# Mutating an antibody Fv against transthyretin-like protein 5

The starting design was an antibody Fv set against strands, loops and a short helix of transthyretin-like protein 5 from *Caenorhabditis elegans*. All structures and binding outcomes here were computed, not measured.

Target: LIGNTQSAGVRGKLICNGKPAVGVLVKLYDDDRGIDADDLMASGKTNGNGDFEISGHEDEVTPIDPKLNIYHDCNDGIKPCQRKFTIKIPDSYINKGKTVRNIYDAGVIQLAGSFPGEGRDCLH

Starting design: VH: QVQLVQSGAEVKKPGASVKVSCKASGYKFALEKMHWVRQAPGQGLEWMGYIDLLDGDTKYNEKFKGKATMTSDTSASTAYMELSSLRSDDTAVYYCARASDEDNGFYYWGQGTTVTVSS VL: DIVMTQSPSTLSASVGDRVTITCKASQSVDKYLAWYQQKPGKAPKLLISDANKLQSGVPSRFSGSGSGTEFTLTISSLQPDDFATYFCQQVYIFPLTFGQGTKLEIK

Co-folded model of the target and the binder:
């Protein structure tokens, strides 16, 4: 099953109230239901312009299910643990092999808004 | 799969320091925060803080500022915690711990490092 | 700091019993509550995250419930392997804090 290497990549720009959201933690995961193996594919932070681009790969028998978690403090007042939300990477952006040919462009994301399924995170 | 292996037990005199290591295997070391938890003999668990292995950012429980210093070596896939100016009440088991993917709990734990401070 | 208070501190029970352990937070922690089992000489083992999400490899006799300030861990039919100390932990606000523990002993 050596030929089951799969990759995904994602890029975007994060803003908070019209200004670049700098140093925002982003993590790319393979959503591997019911298995306790480590699913983290990549991690990074936004640069001075609020931009990020991360990519990673996994060896799996079944198709990977990539998702992007964004952990931030936009409009979070008192600085408790971070706000977290998830963006699913479309299946058409899964690449065979380690090389990401189709990077998913998540666009410009205004962090001040609310996101379905949004939560809090102290641990990641 | 994911495994956290800590350095062995230490016996120290008061006033000394100790550096506990936690080596990660089976995952990308620099991608997840590493937390430290202590447990004094017969006592409960106490969160000490974390180091973000991506950029070295730390957060300490205020109780342990000045006592504990967390560092990392990404190339060795290893996190460290140094305890300074040891006193007898620093005697405890020290664990490294890490969350899994989306879970809001510490799924992965090192085996613990017993530090004994006695004169 | 959020104080996590467990009750009871010690619980004596027999194999087959239904056991409930309570964890109370000094202020709301929403759903961000984890339960751990710890046996002597071993690291804690995560049983439940997000108040009621059972972890992979944890027997279905374990369950969690609650939100806000009050949470319970239930073992529906106690087995010999379940005699251990149990801790709750809030992961909502720093510093992360654990309950003081509940020691579950054989009667």
């Amino acid at each position: 099953l050596i030929g089951n290497t799969q990759s995904a990549g994602v890029r975007g720009k994060l803003i908070c109230n019209g200004k670049p959201a700098v140093g925002v933690l982003v993590k790319l995961y393979d959503d591997d239901r019911g298995i306790d193996a480590d699913d983290l594919m990549a991690s990074g932070k936004t640069n001075g312009n609020g931009d990020f681009e991360i990519s990673g790969h996994e060896d799996e028998v079944t198709p990977i299910d990539p998702k992007l978690n964004i952990y931030h403090d936009c409009n979070d007042g008192i600085k408790p643990c971070q706000r977290k939300f998830t963006i699913k990477i479309p299946d058409s952006y899964i690449n065979k092999g380690k090389t990401v040919r189709n990077i998913y462009d998540a666009g410009v994301i205004q962090l001040a808004g609310s996101f379905p399924g949004e939560g809090r995170d102290c641990l990641h | 799969q994911v495994q956290l292996v800590q350095s062995g037990a230490e016996v120290k005199k008061p006033g000394a320091s100790v550096k506990v290591s936690c080596k990660a295997s089976g995952y990308k070391f620099a991608l997840e925060k590493m937390h430290w938890v202590r447990q004094a003999p017969g006592q409960g668990l106490e969160w000490m803080g974390y180091i973000d292995l991506l950029d070295g950012d730390t957060k300490y429980n205020e109780k342990f500022k000045g006592k504990a210093t967390m560092t990392s070596d990404t190339s060795a896939s290893t996190a460290y915690m140094e305890l300074s100016s040891l006193r007898s009440d620093d005697t405890a088991v020290y664990y490294c711990a890490r969350a899994s993917d989306e879970d809001n709990g510490f799924y992965y734990w090192g085996q613990g490092t017993t530090v004994t401070v006695s004169s | 700091d959020i104080v996590m208070t467990q009750s009871p501190s010690t619980l004596s029970a027999s194999v087959g019993d239904r056991v409930t352990i309570t964890c109370k937070a000094s202020q709301s922690v929403d759903k961000y509550l984890a339960w751990y089992q710890q046996k002597p000489g071993k690291a804690p083992k995560l049983l439940i995250s997000d108040a009621n999400k059972l972890q992979s490899g944890v027997p279905s006799r374990f369950s969690g419930s609650g939100s806000g300030t009050e949470f319970t861990l239930t073992i529906s039919s106690l087995q010999p392997d379940d005699f251990a100390t149990y801790f709750c932990q809030q992961v909502y606000i720093f510093p992360l804090t654990f309950g003081q523990g509940t020691k579950l002993e054989i009667k």

H: and L: mark the binder's heavy and light chains, each numbered sequentially. Target residues have no prefix.

In CDR-H1, H:L31 rested on L40, A42 and S43, and H:E32 formed a salt bridge with K27. In CDR-H2, H:D52 and H:D55 paired with K45. H:K33, H:H35 and CDR-H3 held the terminal L123 and H124, while CDR-L3 covered P80, C81 and C122.

## Candidate 1: H:L31→V, H:E32→Q

Per the model, H:L31→V with H:E32→Q left affinity about the same. The shorter valine only grazed L40 and S43, and glutamine replaced the K27 salt bridge with a hydrogen bond. A new salt bridge from H:K28 to E58 may have compensated. The starting design remained the working design.

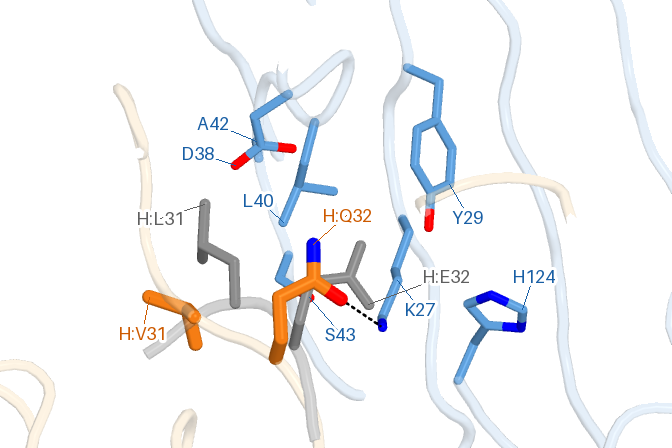
H:E32→Q and H:L31→V near K27, L40 and S43, with old side chains gray, new ones orange and target residues blue. These views use one predicted model apiece and draw its polar contacts as dashes; some don't hold up in repeat predictions, and the text doesn't count them.

## Candidate 2: H:D55→W, L:Y32→Q, L:Y92→R

The affinity prediction for H:D55→W, L:Y32→Q and L:Y92→R came back flat, and none was kept. Tryptophan traded a K45 salt bridge for packing and a hydrogen bond to S43. Glutamine preserved CDR-L1's contacts with R120. Arginine gained a backbone bond with C81 but brought like charge near R120.

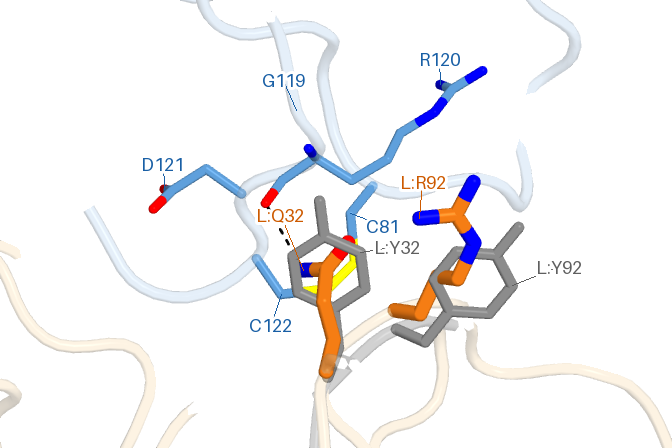
L:Y92→R and L:Y32→Q beside C81 and R120.

## Candidate 3: H:S100→G, L:F94→Y

H:S100→G and L:F94→Y, applied together, yielded a slightly tighter predicted binder. Glycine kept CDR-H3's backbone hydrogen bond to H124, which needed no side chain. Tyrosine still lay against C81 and C122 and added a hydrogen bond to the C122 backbone. H:D101 also gained contacts with D38 and D39, so the source of the gain was unclear. Both mutations entered the working design.

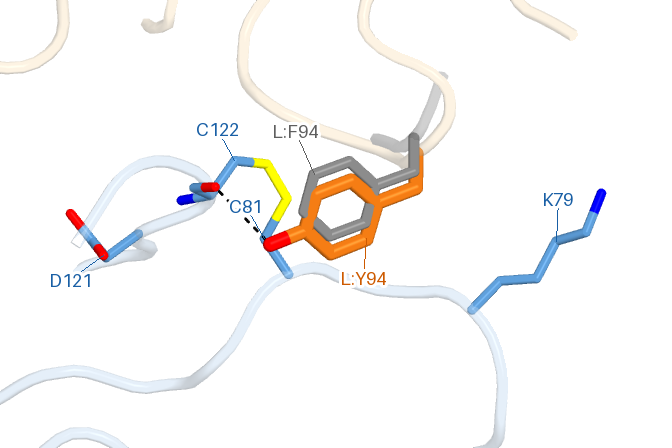
L:F94→Y beside C81 and C122.

## Candidate 4: H:D103→E, L:I93→Y, L:L96→V

According to the model, H:D103→E, L:I93→Y and L:L96→V raised affinity. In CDR-L3, isoleucine had only brushed C81 and C122, whereas tyrosine lay against K79 and P80. Aromatic rings suit proline and the hydrocarbon stem of lysine, although this contribution was not isolated. Glutamate kept the backbone bond to H124, and valine still touched C122. All three were carried forward.

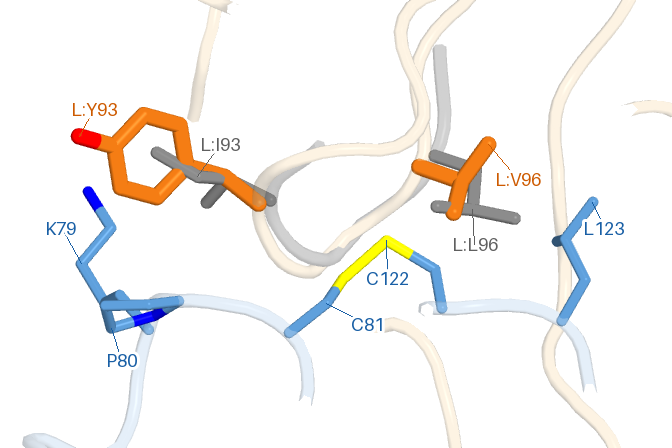
L:I93→Y and L:L96→V near K79, P80 and C122.

## Candidate 5: H:D101→V, H:E103→L, L:S56→M

Predicted affinity edged up with H:D101→V, H:E103→L and L:S56→M. Aspartate had sat near the acidic D38 and D39, so valine may have relieved repulsion despite making little contact. Leucine kept the H124 backbone bond and added hydrophobic contact with I35. Methionine, in CDR-L2, merely skimmed G34. All three joined the working design.

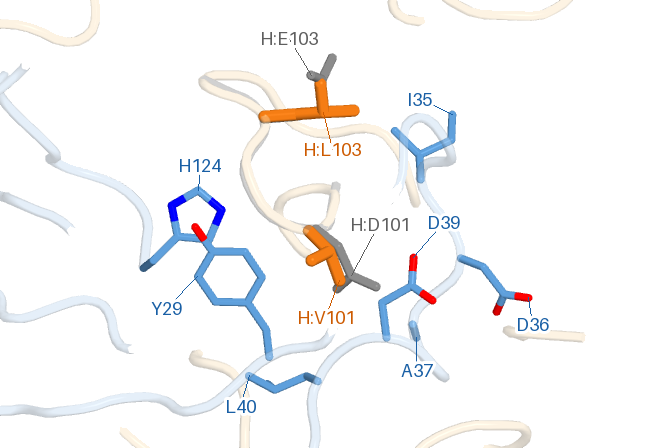
H:D101→V and H:E103→L near I35, D39 and H124.

## Candidate 6: H:K33→W, L:Y92→I, L:Y93→F

Applying H:K33→W, L:Y92→I and L:Y93→F gave a far looser predicted binder, which was discarded. Both light-chain positions kept their contacts. Tryptophan reached L25 but lost lysine's hydrogen bond to the H124 backbone, and H:A99 and H:G100 also lost contacts with H124. The bulky ring may have disturbed the hold on the terminus.

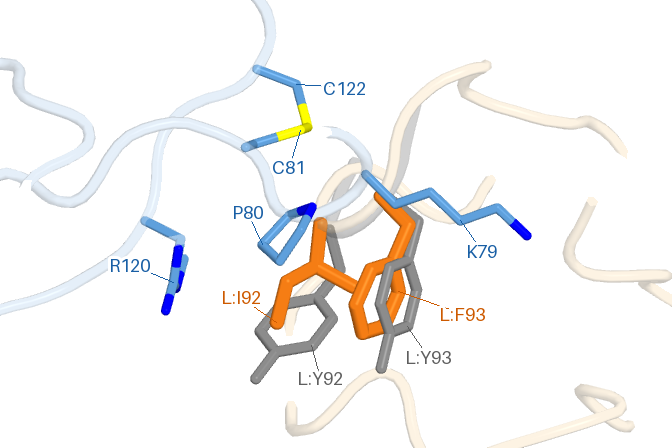
L:Y92→I and L:Y93→F near K79, P80 and R120.

## Candidate 7: H:G26→R, H:K33→I, H:G105→L

Per the model, H:G26→R, H:K33→I and H:G105→L lowered affinity sharply, and the working design stood. The glycines had lain at the edges of D38 and L123, and lysine had bonded to H124. This candidate could not be placed reliably on the target, so no new contacts could explain the loss.

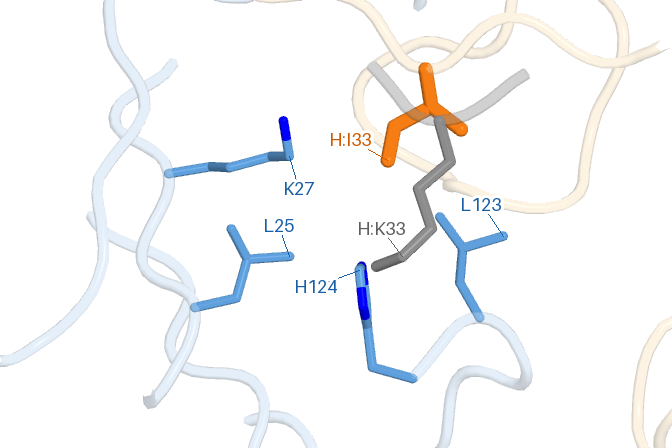
H:K33→I with L25, L123 and H124.

## Candidate 8: H:L103→E, L:M56→S

The affinity prediction was flat for the reversions H:L103→E and L:M56→S, and neither was adopted. Glutamate kept the H124 backbone bond but lost contact with I35, which serine picked up. Neither leucine nor methionine appeared essential.

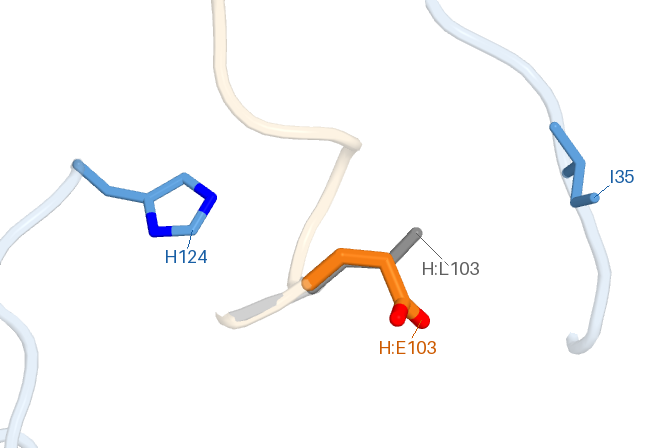
H:L103→E near I35 and H124.

## Candidate 9: H:L31→V, H:G105→L, H:Y108→V

H:L31→V, H:G105→L and H:Y108→V yielded a looser predicted binder and were dropped. H:V31 no longer reached A42, and its neighbor H:E32 lost the K27 salt bridge. In CDR-H3, H:V108 gave up tyrosine's bond to the I35 backbone, while H:L105 added no real packing. H:L31→V had been tolerated in candidate 1, so blaming it alone was hard.

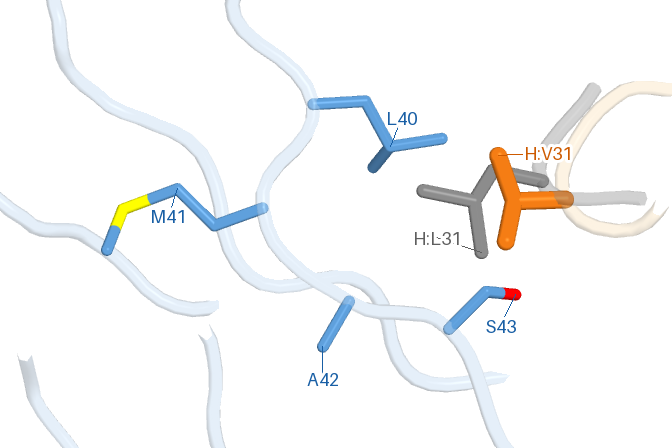
H:L31→V beside L40, A42 and S43.

## Candidate 10: L:M56→S, L:Y93→I, L:Y94→F

In the model, L:M56→S, L:Y93→I and L:Y94→F scarcely altered affinity, and the working design stayed. Serine made no lasting contact, isoleucine held K79 but not P80, and phenylalanine kept its packing without the C122 hydrogen bond. The tyrosines' extra contacts therefore seemed dispensable in this background.

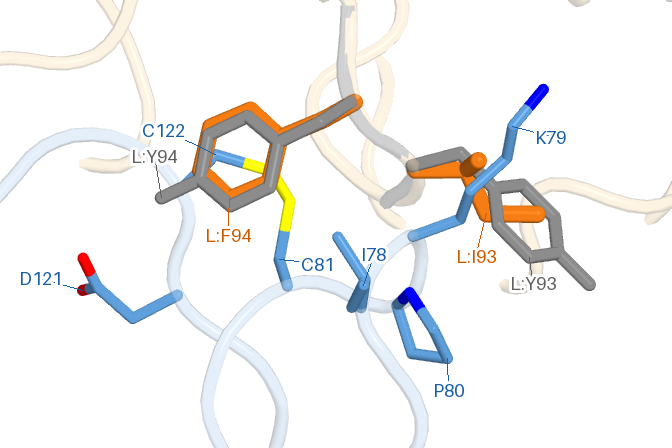
L:Y94→F and L:Y93→I near K79, P80, C81 and C122.

## Candidate 11: H:K33→N, L:Y93→F, L:Y94→I

Predicted affinity fell steeply with H:K33→N, L:Y93→F and L:Y94→I, so none was kept. Asparagine bonded to the L123 and H124 backbone but lacked lysine's packing against H124. Phenylalanine retained only P80, and isoleucine only its C122 packing. Losses on both chains may have added up.

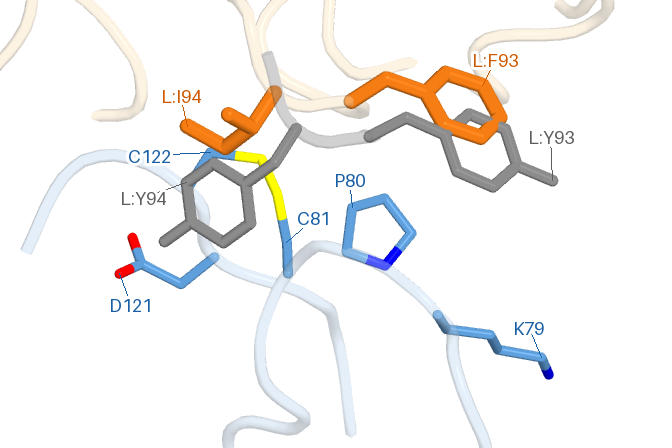
L:Y94→I and L:Y93→F near P80, C81 and C122.

## Candidate 12: H:V101→D, H:L103→E

H:V101→D and H:L103→E yielded a binder predicted to be probably looser, and were set aside. Aspartate regained contact with Y29 and D38 but returned negative charge near D39, while glutamate lost I35. Because H:L103→E had been tolerated in candidate 8, aspartate was the likelier liability.

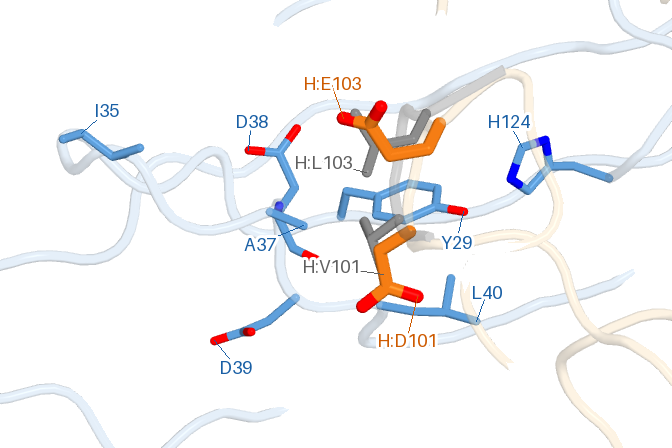
H:V101→D and H:L103→E near Y29, I35, D38 and D39.

## Candidate 13: H:E32→H, H:L54→Q, L:V96→L

Per the model, H:E32→H, H:L54→Q and L:V96→L made little difference to affinity, and they were not retained. Histidine exchanged the K27 salt bridge for a hydrogen bond to D38. Glutamine replaced some of leucine's strand packing with hydrogen bonds to S43 and G44, and L:L96 touched C122 as valine had. The trades apparently balanced.

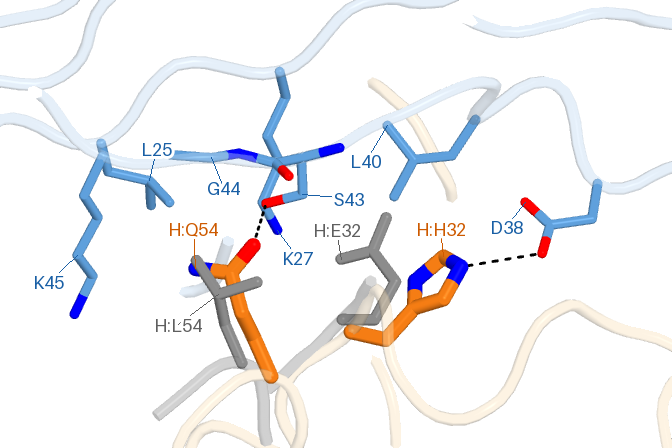
H:L54→Q and H:E32→H near K27, D38, S43 and G44.

## Candidate 14: H:K33→N, H:D52→E, H:V101→W

The affinity prediction dropped far with H:K33→N, H:D52→E and H:V101→W, and the candidate was rejected. Asparagine still bonded to H124, glutamate still paired with K45, and tryptophan spread over K27, Y29 and L40. However, the binder shifted, and H:L31 lost K27, L40 and A42. New local contacts may have come at the expense of the overall fit.

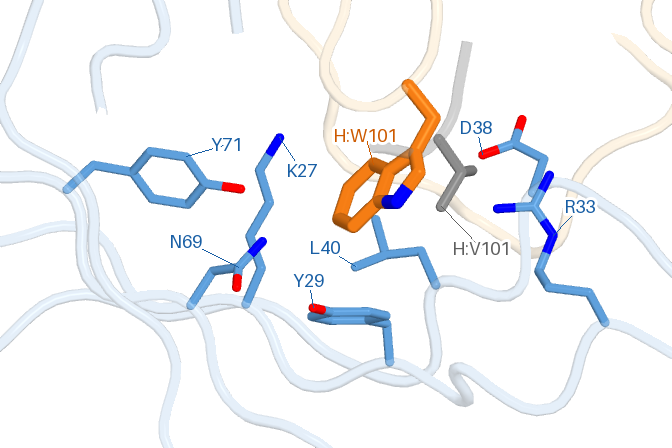
H:V101→W beside K27, Y29 and L40.

## Candidate 15: H:K33→R, H:L103→S, L:Y92→F

H:K33→R, H:L103→S and L:Y92→F produced a looser predicted binder, leaving the working design in place. Arginine kept the H124 contacts and added a bond to Q82, and phenylalanine matched tyrosine's contacts. Serine hardly reached I35 or H124, while H:L31 and H:L54 lost some strand contacts. Either loss could have contributed.

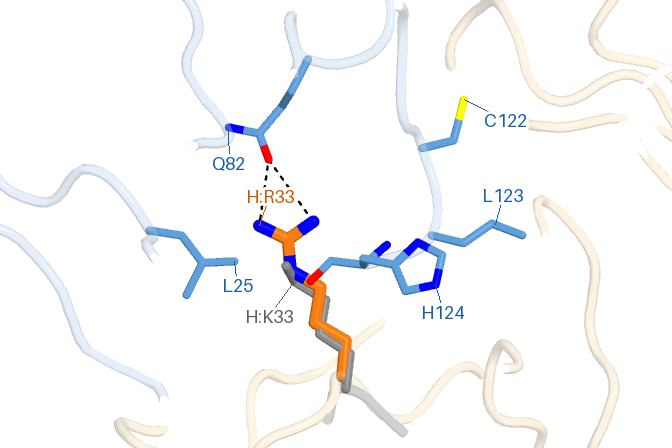
H:K33→R near Q82 and H124.

## Candidate 16: H:E32→H, H:L54→Q, L:Y94→L

According to the model, H:E32→H, H:L54→Q and L:Y94→L lowered affinity, and they were dropped. The heavy-chain pair behaved much as in the neutral candidate 13, which cast suspicion on L:Y94→L, although the candidates also differed at L:96. Leucine still touched C81 and C122 but lost the hydrogen bonds with K79 and C122. Phenylalanine had preserved the K79 backbone bond, suggesting that a ring helped position this loop.

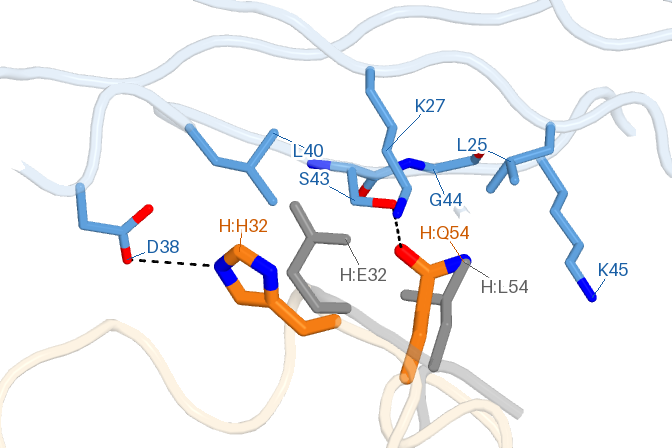
H:L54→Q and H:E32→H near D38, L40, S43 and G44.

## The final design

Candidate 5 was the best overall, with far stronger predicted binding than the start. It carried H:S100→G, H:D101→V, H:D103→L, L:S56→M, L:I93→Y, L:F94→Y and L:L96→V.

Final design: VH: QVQLVQSGAEVKKPGASVKVSCKASGYKFALEKMHWVRQAPGQGLEWMGYIDLLDGDTKYNEKFKGKATMTSDTSASTAYMELSSLRSDDTAVYYCARAGVELNGFYYWGQGTTVTVSS VL: DIVMTQSPSTLSASVGDRVTITCKASQSVDKYLAWYQQKPGKAPKLLISDANKLQMGVPSRFSGSGSGTEFTLTISSLQPDDFATYFCQQVYYYPVTFGQGTKLEIK

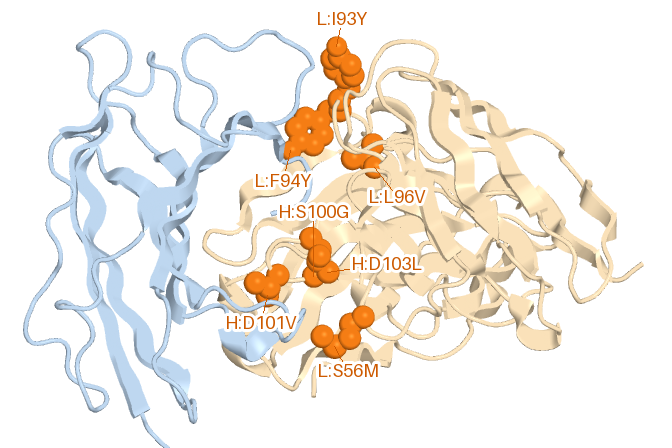
The final complex, with the target pale blue, the binder pale orange and side chains that differ from the start as orange spheres.

## What the target wanted

The predictions favored a firm hold on L123 and H124, through hydrogen bonds from H:K33, H:H35 and the CDR-H3 backbone, and packing from H:A99 and H:F106. Lysine was the safest choice at H:33. Every candidate replacing it fared worse, though none changed it alone.

Along the strands, the favored design placed leucines at H:31 and H:54 and acids opposite K27 and K45, with some polar substitutions tolerated. Near D38 and D39, a small, uncharged residue appeared to suit H:101. Against C81 and C122, the predictions preferred an aromatic ring at L:94, while L:56, L:93 and L:96 were more forgiving.

The predictions argued against an aliphatic residue at L:94 and, more tentatively, against an acid or a bulky ring at H:101 or leucine in place of H:G105.